Changing an antibody against a bacterial DUF2188 protein

The starting design was an antibody Fv, made of heavy-chain (HC) and light-chain (LC) variable domains, modelled against a bacterial DUF2188 domain-containing protein.

Target sequence: MKRADLDTVLTHDGREWVVRADGIEARGADWGELDESLRRALAGSGRYAPGSRVRVFMGFDFETLPRWLRQYHYHYFNRWVEIRV

Starting design: VH: DVQLQESGPSLVKPSQTLSLTCSVTGDSVEEGMWSWIRKFPGNRLEYMGFVLVEWFKFYNPSLKSRISITRDTSKNQYYLDLNSVTTEDTATYYCANLHDAYWGQGTLVTVSA VL: DIVLTQSPATLSVTPGNSVSLSCRASQSVYSYLHWYQQKSHESPRLLIKYASTLHSGIPSRFSGSGSGTDFTLSINSVETEDFGMYFCQQDGTHLATFGGGTKLEIK

Numbering runs sequentially along each chain, and residues without an HC or LC label belong to the target. The antibody sat on a largely aromatic surface. HC CDR1 and CDR3 met Tyr72, while HC CDR2 stretched from the helical Trp68 and Leu69 to the strand residues His12 and Trp17. The LC lay against Trp31, His73, His75 and Tyr76. All structures were computed, as was every judgment of whether binding rose, fell or held; nothing was measured.

The first trial changed HC methionine 33 to tryptophan and HC leucine 52 to isoleucine. Together they were predicted to strengthen binding greatly. HC Trp33 gave up methionine's backbone hydrogen bond to Tyr72, but still lay against Tyr72 and Tyr76 and also reached Phe77, plausibly because a broad ring suits this aromatic cluster. HC Ile52 kept Trp68 and Leu69 while losing Tyr72 and Phe77. Nearby, HC Asp100 gained a hydrogen bond to Tyr72. The pair became the running best.

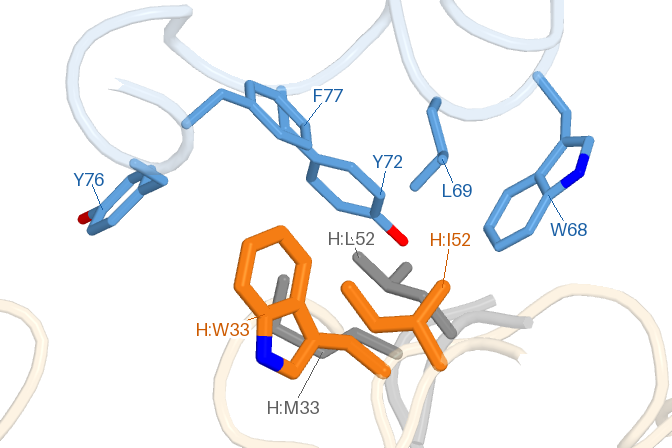
HC methionine 33 to tryptophan and leucine 52 to isoleucine, with old side chains gray, new ones orange, and target Trp68, Leu69, Tyr72, Tyr76 and Phe77 blue. Dashes in these pictures mark polar contacts in a single prediction; the text goes by what most predictions agree on, which may be fewer bonds.

Next came HC phenylalanine 56 to tryptophan with LC histidine 34 to phenylalanine. Predicted binding weakened sharply, and the antibody could not be placed reliably. HC Phe56 had nestled against Trp17, Trp31 and Phe77, whereas LC His34 only grazed Tyr76. A larger ring may have crowded that space, though either replacement could be responsible.

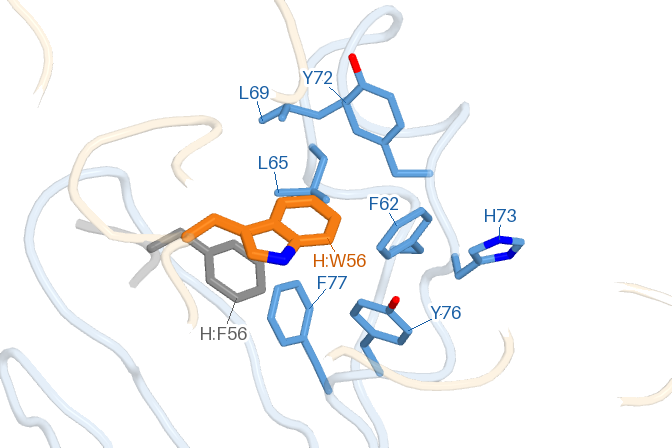
HC phenylalanine 56 to tryptophan, with target Leu69, Tyr72, Tyr76 and Phe77.

The third trial combined LC tyrosine 32 to phenylalanine with LC tyrosine 50 to arginine, and was predicted to weaken binding considerably. Lacking a hydroxyl, LC Phe32 still rested on His73 and His75 but lost the hydrogen bond to His73 and the contact with Tyr76. LC Tyr50 had touched His73 and Tyr76, while arginine found no stable partner.

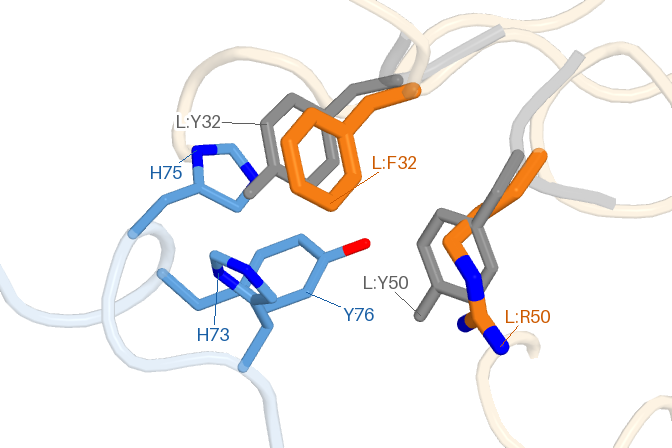
LC tyrosine 32 to phenylalanine and tyrosine 50 to arginine, with target His73, His75 and Tyr76.

With HC tryptophan 33 to isoleucine and HC isoleucine 52 to valine, binding was predicted to be much weaker. HC Ile33 retained Tyr72 and Phe77 but no longer reached Tyr76, and HC Val52 still met Trp68 and Leu69. Hydrogen bonds to Tyr72 and His75 disappeared elsewhere. Shrinking both side chains may have left the aromatic cluster poorly covered.

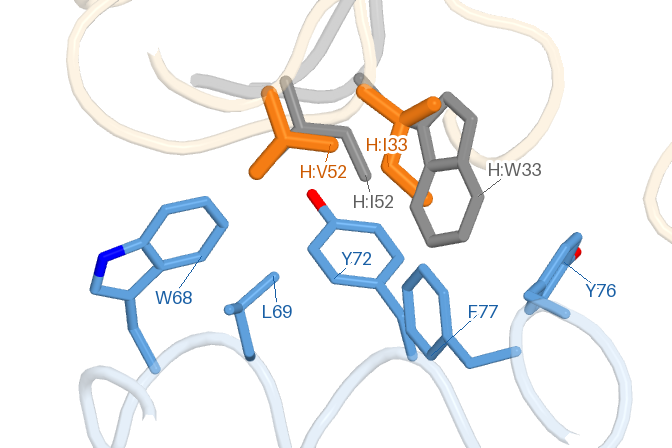
HC tryptophan 33 to isoleucine and isoleucine 52 to valine, with target Trp68, Leu69, Tyr72, Tyr76 and Phe77.

The fifth trial made HC aspartate 100 to isoleucine and LC glycine 92 to leucine, which weakened predicted binding. Isoleucine could not reproduce the aspartate's hydrogen bond to Tyr72 and made no lasting contact. LC Leu92 merely brushed His75, to which the glycine backbone had hydrogen-bonded. Both sites apparently surrendered a polar interaction for little packing in return.

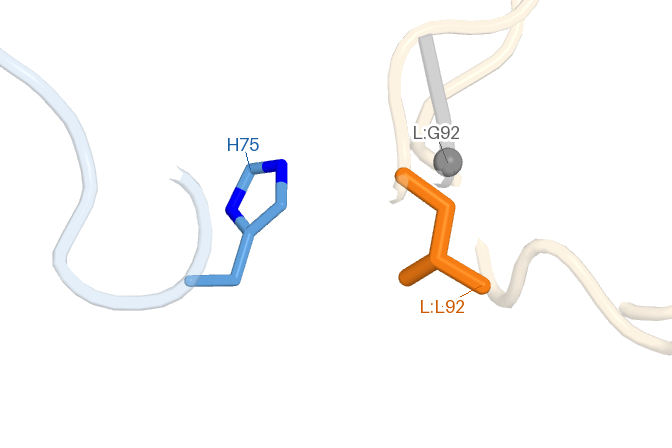
LC glycine 92 to leucine, beside target His75.

HC glycine 32 to alanine, paired with LC tyrosine 50 to glycine, was also predicted to weaken binding. HC Ala32 skimmed Trp68 just as glycine had. Removing the LC ring ended its contacts with His73 and Tyr76, and the hydrogen bonds from HC Asp100 to Tyr72 and LC Gly92 to His75 went too. Either new residue might have shifted its loop.

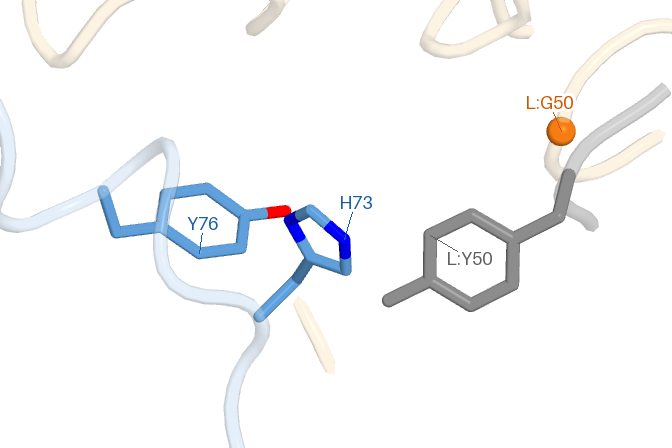
LC tyrosine 50 to glycine, with target His73 and Tyr76.

The seventh trial repeated HC glycine 32 to alanine, now with HC tryptophan 55 to methionine. The model predicted a large weakening and gave no dependable pose. HC Trp55 had covered His12 and Trp17, with a backbone hydrogen bond to the latter. A flexible methionine may be a poor substitute for that flat ring, although the alanine, so far seen only in weaker variants, could have contributed.

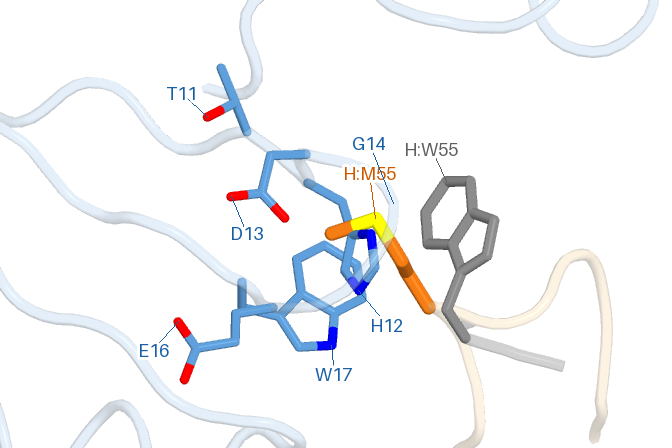
HC tryptophan 55 to methionine, overlaid on the earlier design's pose, with target His12 and Trp17.

HC glutamate 31 to lysine then went in with LC tyrosine 50 to glutamate, and the pair was predicted to strengthen binding. HC Lys31 leaned on Trp68 as glutamate had, while LC Glu50 lost tyrosine's contacts with His73 and Tyr76. HC Trp33 gained a backbone hydrogen bond to Tyr72 and HC Trp55 reached Phe60, but other contacts lapsed. A positive charge can interact favorably with a tryptophan ring, yet the contacts do not clearly explain the gain. Both replacements joined the running best.

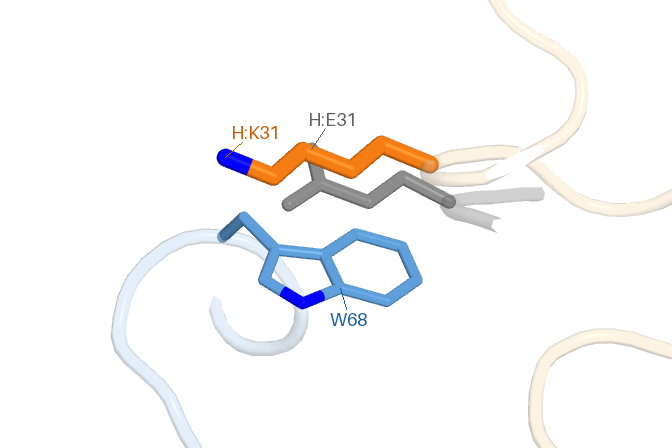
HC glutamate 31 to lysine, beside target Trp68.

The ninth trial changed only LC histidine 94 to leucine. Predicted binding weakened greatly, with no trustworthy placement of the antibody. The histidine had rested against Trp31. Since nothing else changed, this position evidently mattered, perhaps because a flat, polar ring fits there better than a branched hydrocarbon.

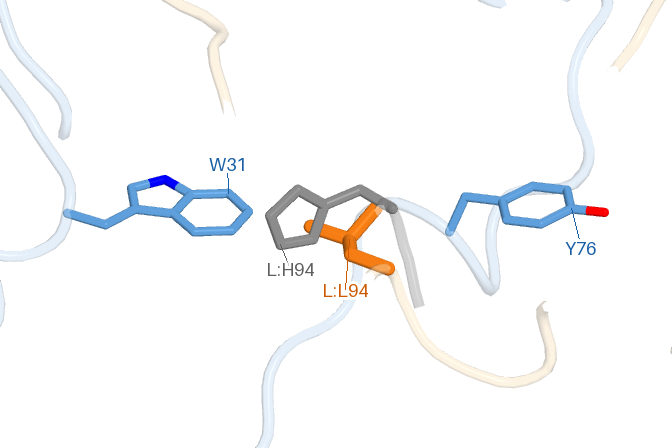
LC histidine 94 to leucine, with target Trp31 and Tyr76.

HC tryptophan 55 to tyrosine and HC histidine 99 to proline were together predicted to weaken binding severely, leaving the pose uncertain. HC Trp55 had spanned His12, Trp17, Phe60, Leu65 and Leu69, and HC His99 had lain against Tyr72 and Tyr76. Tyrosine offers less surface and proline constrains the backbone, so either could have disturbed the fit.

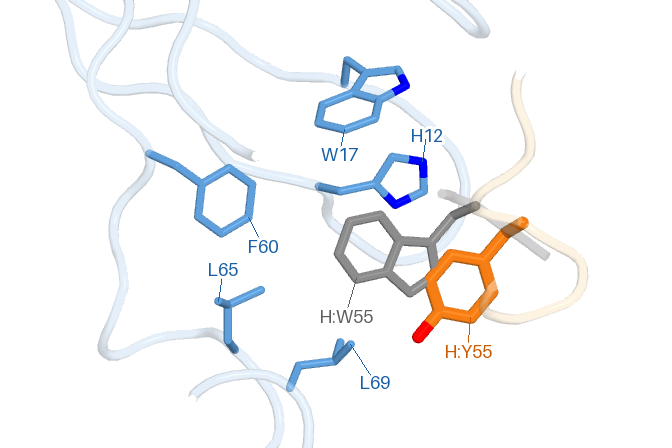
HC tryptophan 55 to tyrosine, overlaid on the earlier design's pose, with target His12, Trp17, Phe60, Leu65 and Leu69.

The eleventh trial coupled LC threonine 93 to aspartate with LC histidine 94 to leucine. Binding was again predicted to be far weaker. LC Asp93 lost threonine's faint contact with His75 and Tyr76, and HC Trp55 slipped off Phe60 and Leu65. This time LC Leu94 did settle against Trp31 and Tyr76, suggesting that hydrophobic contact alone could not replace the histidine.

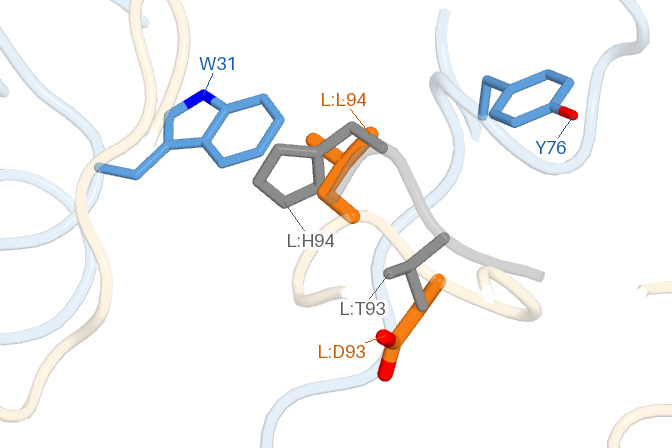
LC threonine 93 to aspartate and histidine 94 to leucine, with target Trp31 and Tyr76.

A steep weakening was predicted for HC phenylalanine 56 to leucine with LC tyrosine 32 to arginine, and no reliable pose emerged. The pair removed the ring lying against Trp17 and Phe77, along with the tyrosine that hydrogen-bonded to His73 and His75. Both sites may need an aromatic shape, but their effects could not be separated.

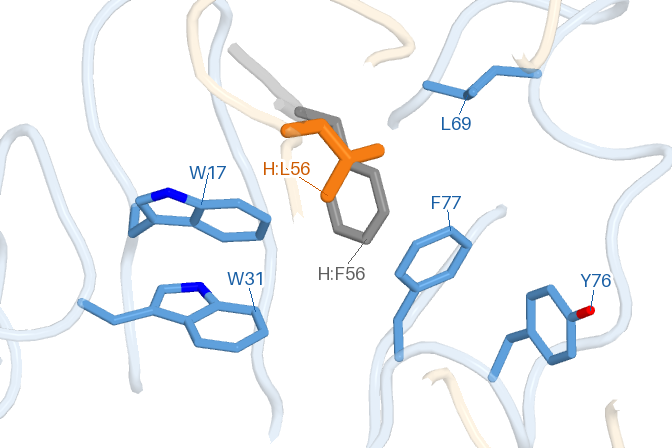
HC phenylalanine 56 to leucine, with target Trp17, Trp31, Tyr76 and Phe77.

The thirteenth trial took HC lysine 31 to glutamate and HC tryptophan 33 to methionine, both starting residues. This was predicted to weaken binding markedly, and the complex could not be modelled with confidence. The lysine had met Trp68, and the tryptophan Tyr72 and Tyr76. Residues that gave a pose at the start thus seemed to fit less well alongside HC Ile52 and LC Glu50.

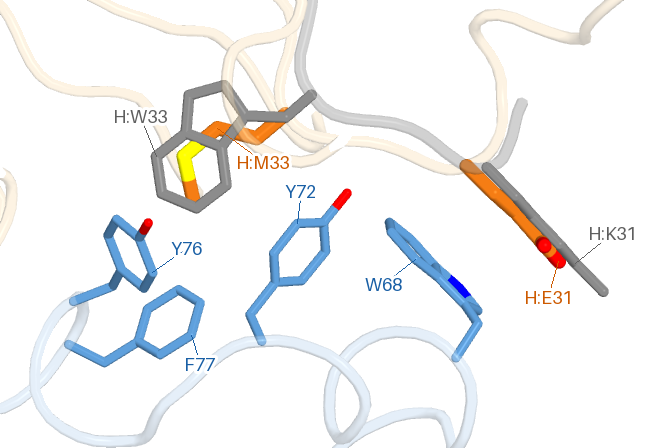
HC lysine 31 to glutamate and tryptophan 33 to methionine, with target Trp68, Tyr72, Tyr76 and Phe77.

On its own, HC phenylalanine 58 to tryptophan produced much weaker predicted binding. Either ring touched Trp31, but neighboring HC Trp55 moved off Phe60 and Leu69 and onto Pro66, while HC Trp33 regained Phe77. The extra bulk probably nudged CDR2 into a less favorable position.

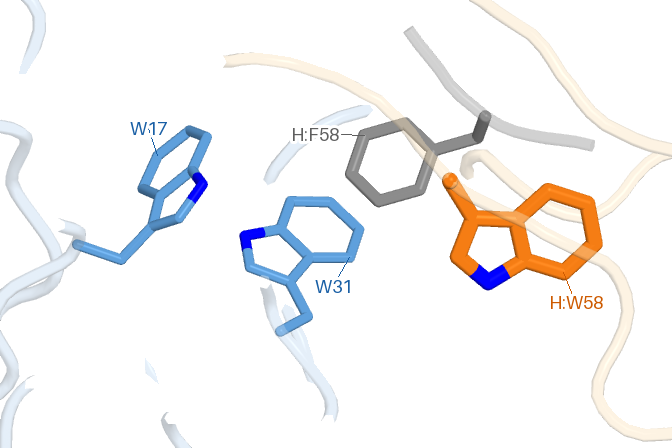
HC phenylalanine 58 to tryptophan, with target Trp17 and Trp31.

The fifteenth trial, HC isoleucine 52 to leucine, was predicted to strengthen binding. Isoleucine had by now been touching only Trp68, whereas leucine also reached Leu69, Tyr72 and Phe77, and HC Val53 picked up Leu69. Leucine branches farther from the backbone, which likely let it reach deeper among these side chains. The restored leucine entered the running best. In hindsight, the first trial's gain probably came from HC Trp33, though that was never tested alone.

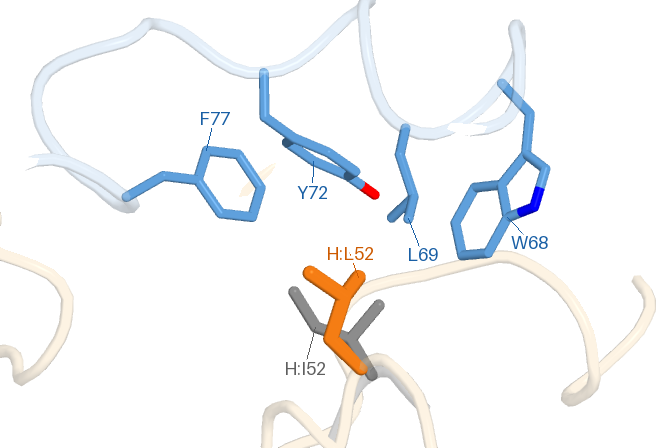
HC isoleucine 52 to leucine, with target Trp68, Leu69, Tyr72 and Phe77.

HC tryptophan 33 to methionine with LC histidine 94 to asparagine weakened predicted binding substantially. HC Met33 kept Tyr72 and Tyr76 and added a backbone hydrogen bond to Tyr72, so its contacts did not explain the drop. LC Asn94 held Tyr76 but lost Trp31, and HC His99 left Tyr76. Asparagine may supply polarity without enough ring surface, although the smaller methionine could share the blame.

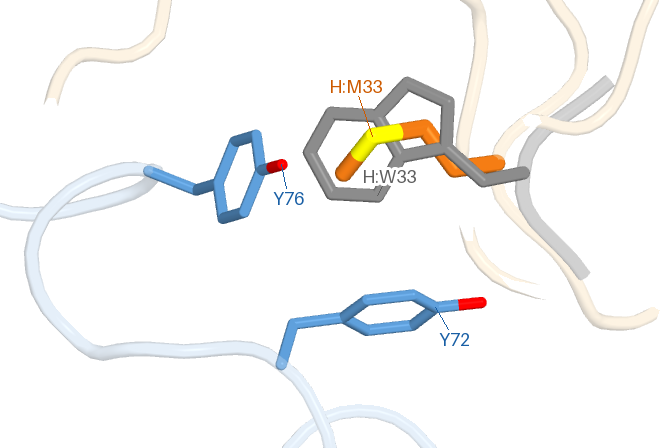
HC tryptophan 33 to methionine, with target Tyr72 and Tyr76.

For HC glycine 32 to leucine with HC phenylalanine 58 to leucine, the prediction was far weaker binding and no settled pose. The glycine had sat at the fringe of Trp68 and Tyr72, possibly without room for a side chain. The other replacement removed the ring resting on Trp31.

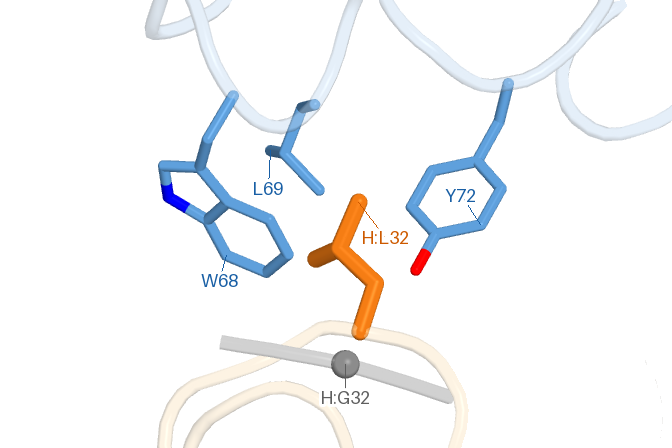
HC glycine 32 to leucine, overlaid on the earlier design's pose, with target Trp68, Leu69 and Tyr72.

The best design overall came from the fifteenth trial. It differed from the start by HC Lys31, HC Trp33 and LC Glu50, had a confidently modelled interface, and was predicted to bind far more strongly.

Final design: VH: DVQLQESGPSLVKPSQTLSLTCSVTGDSVEKGWWSWIRKFPGNRLEYMGFVLVEWFKFYNPSLKSRISITRDTSKNQYYLDLNSVTTEDTATYYCANLHDAYWGQGTLVTVSA VL: DIVLTQSPATLSVTPGNSVSLSCRASQSVYSYLHWYQQKSHESPRLLIKEASTLHSGIPSRFSGSGSGTDFTLSINSVETEDFGMYFCQQDGTHLATFGGGTKLEIK

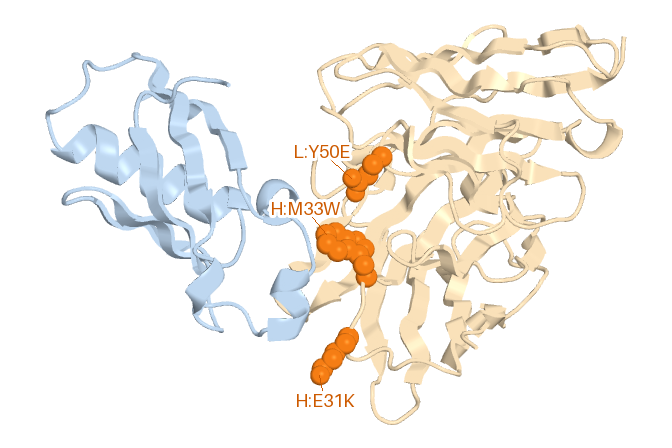
The whole final complex, with the target pale blue, the binder pale orange, and side chains that differ from the start as orange spheres.

Against this target, the predictions favor well-fitted rings and hydrophobic side chains: HC Trp33 and His99 on Tyr72 and Tyr76, HC Leu52 among Trp68, Leu69, Tyr72 and Phe77, HC Trp55 across His12, Trp17, Phe60 and Leu65, and HC Phe56 against Trp17 and Phe77. At Trp31, single replacements support keeping HC Phe58 and LC His94. The histidine-rich edge appears to suit hydrogen-bonding partners, with LC Tyr32 meeting His73 and LC Asp91, never varied, meeting His75 and Tyr76. HC Lys31 and LC Glu50 are favored as a pair, for uncertain reasons.

The predictions argue against enlarging HC Phe58, putting isoleucine at HC 52 or putting leucine at LC 94. More tentatively, since the evidence came from paired replacements, they discourage shrinking either HC tryptophan, resizing HC Phe56, adding side chains at HC Gly32 or LC Gly92, and stripping hydrogen-bonding groups from LC Tyr32 or HC Asp100.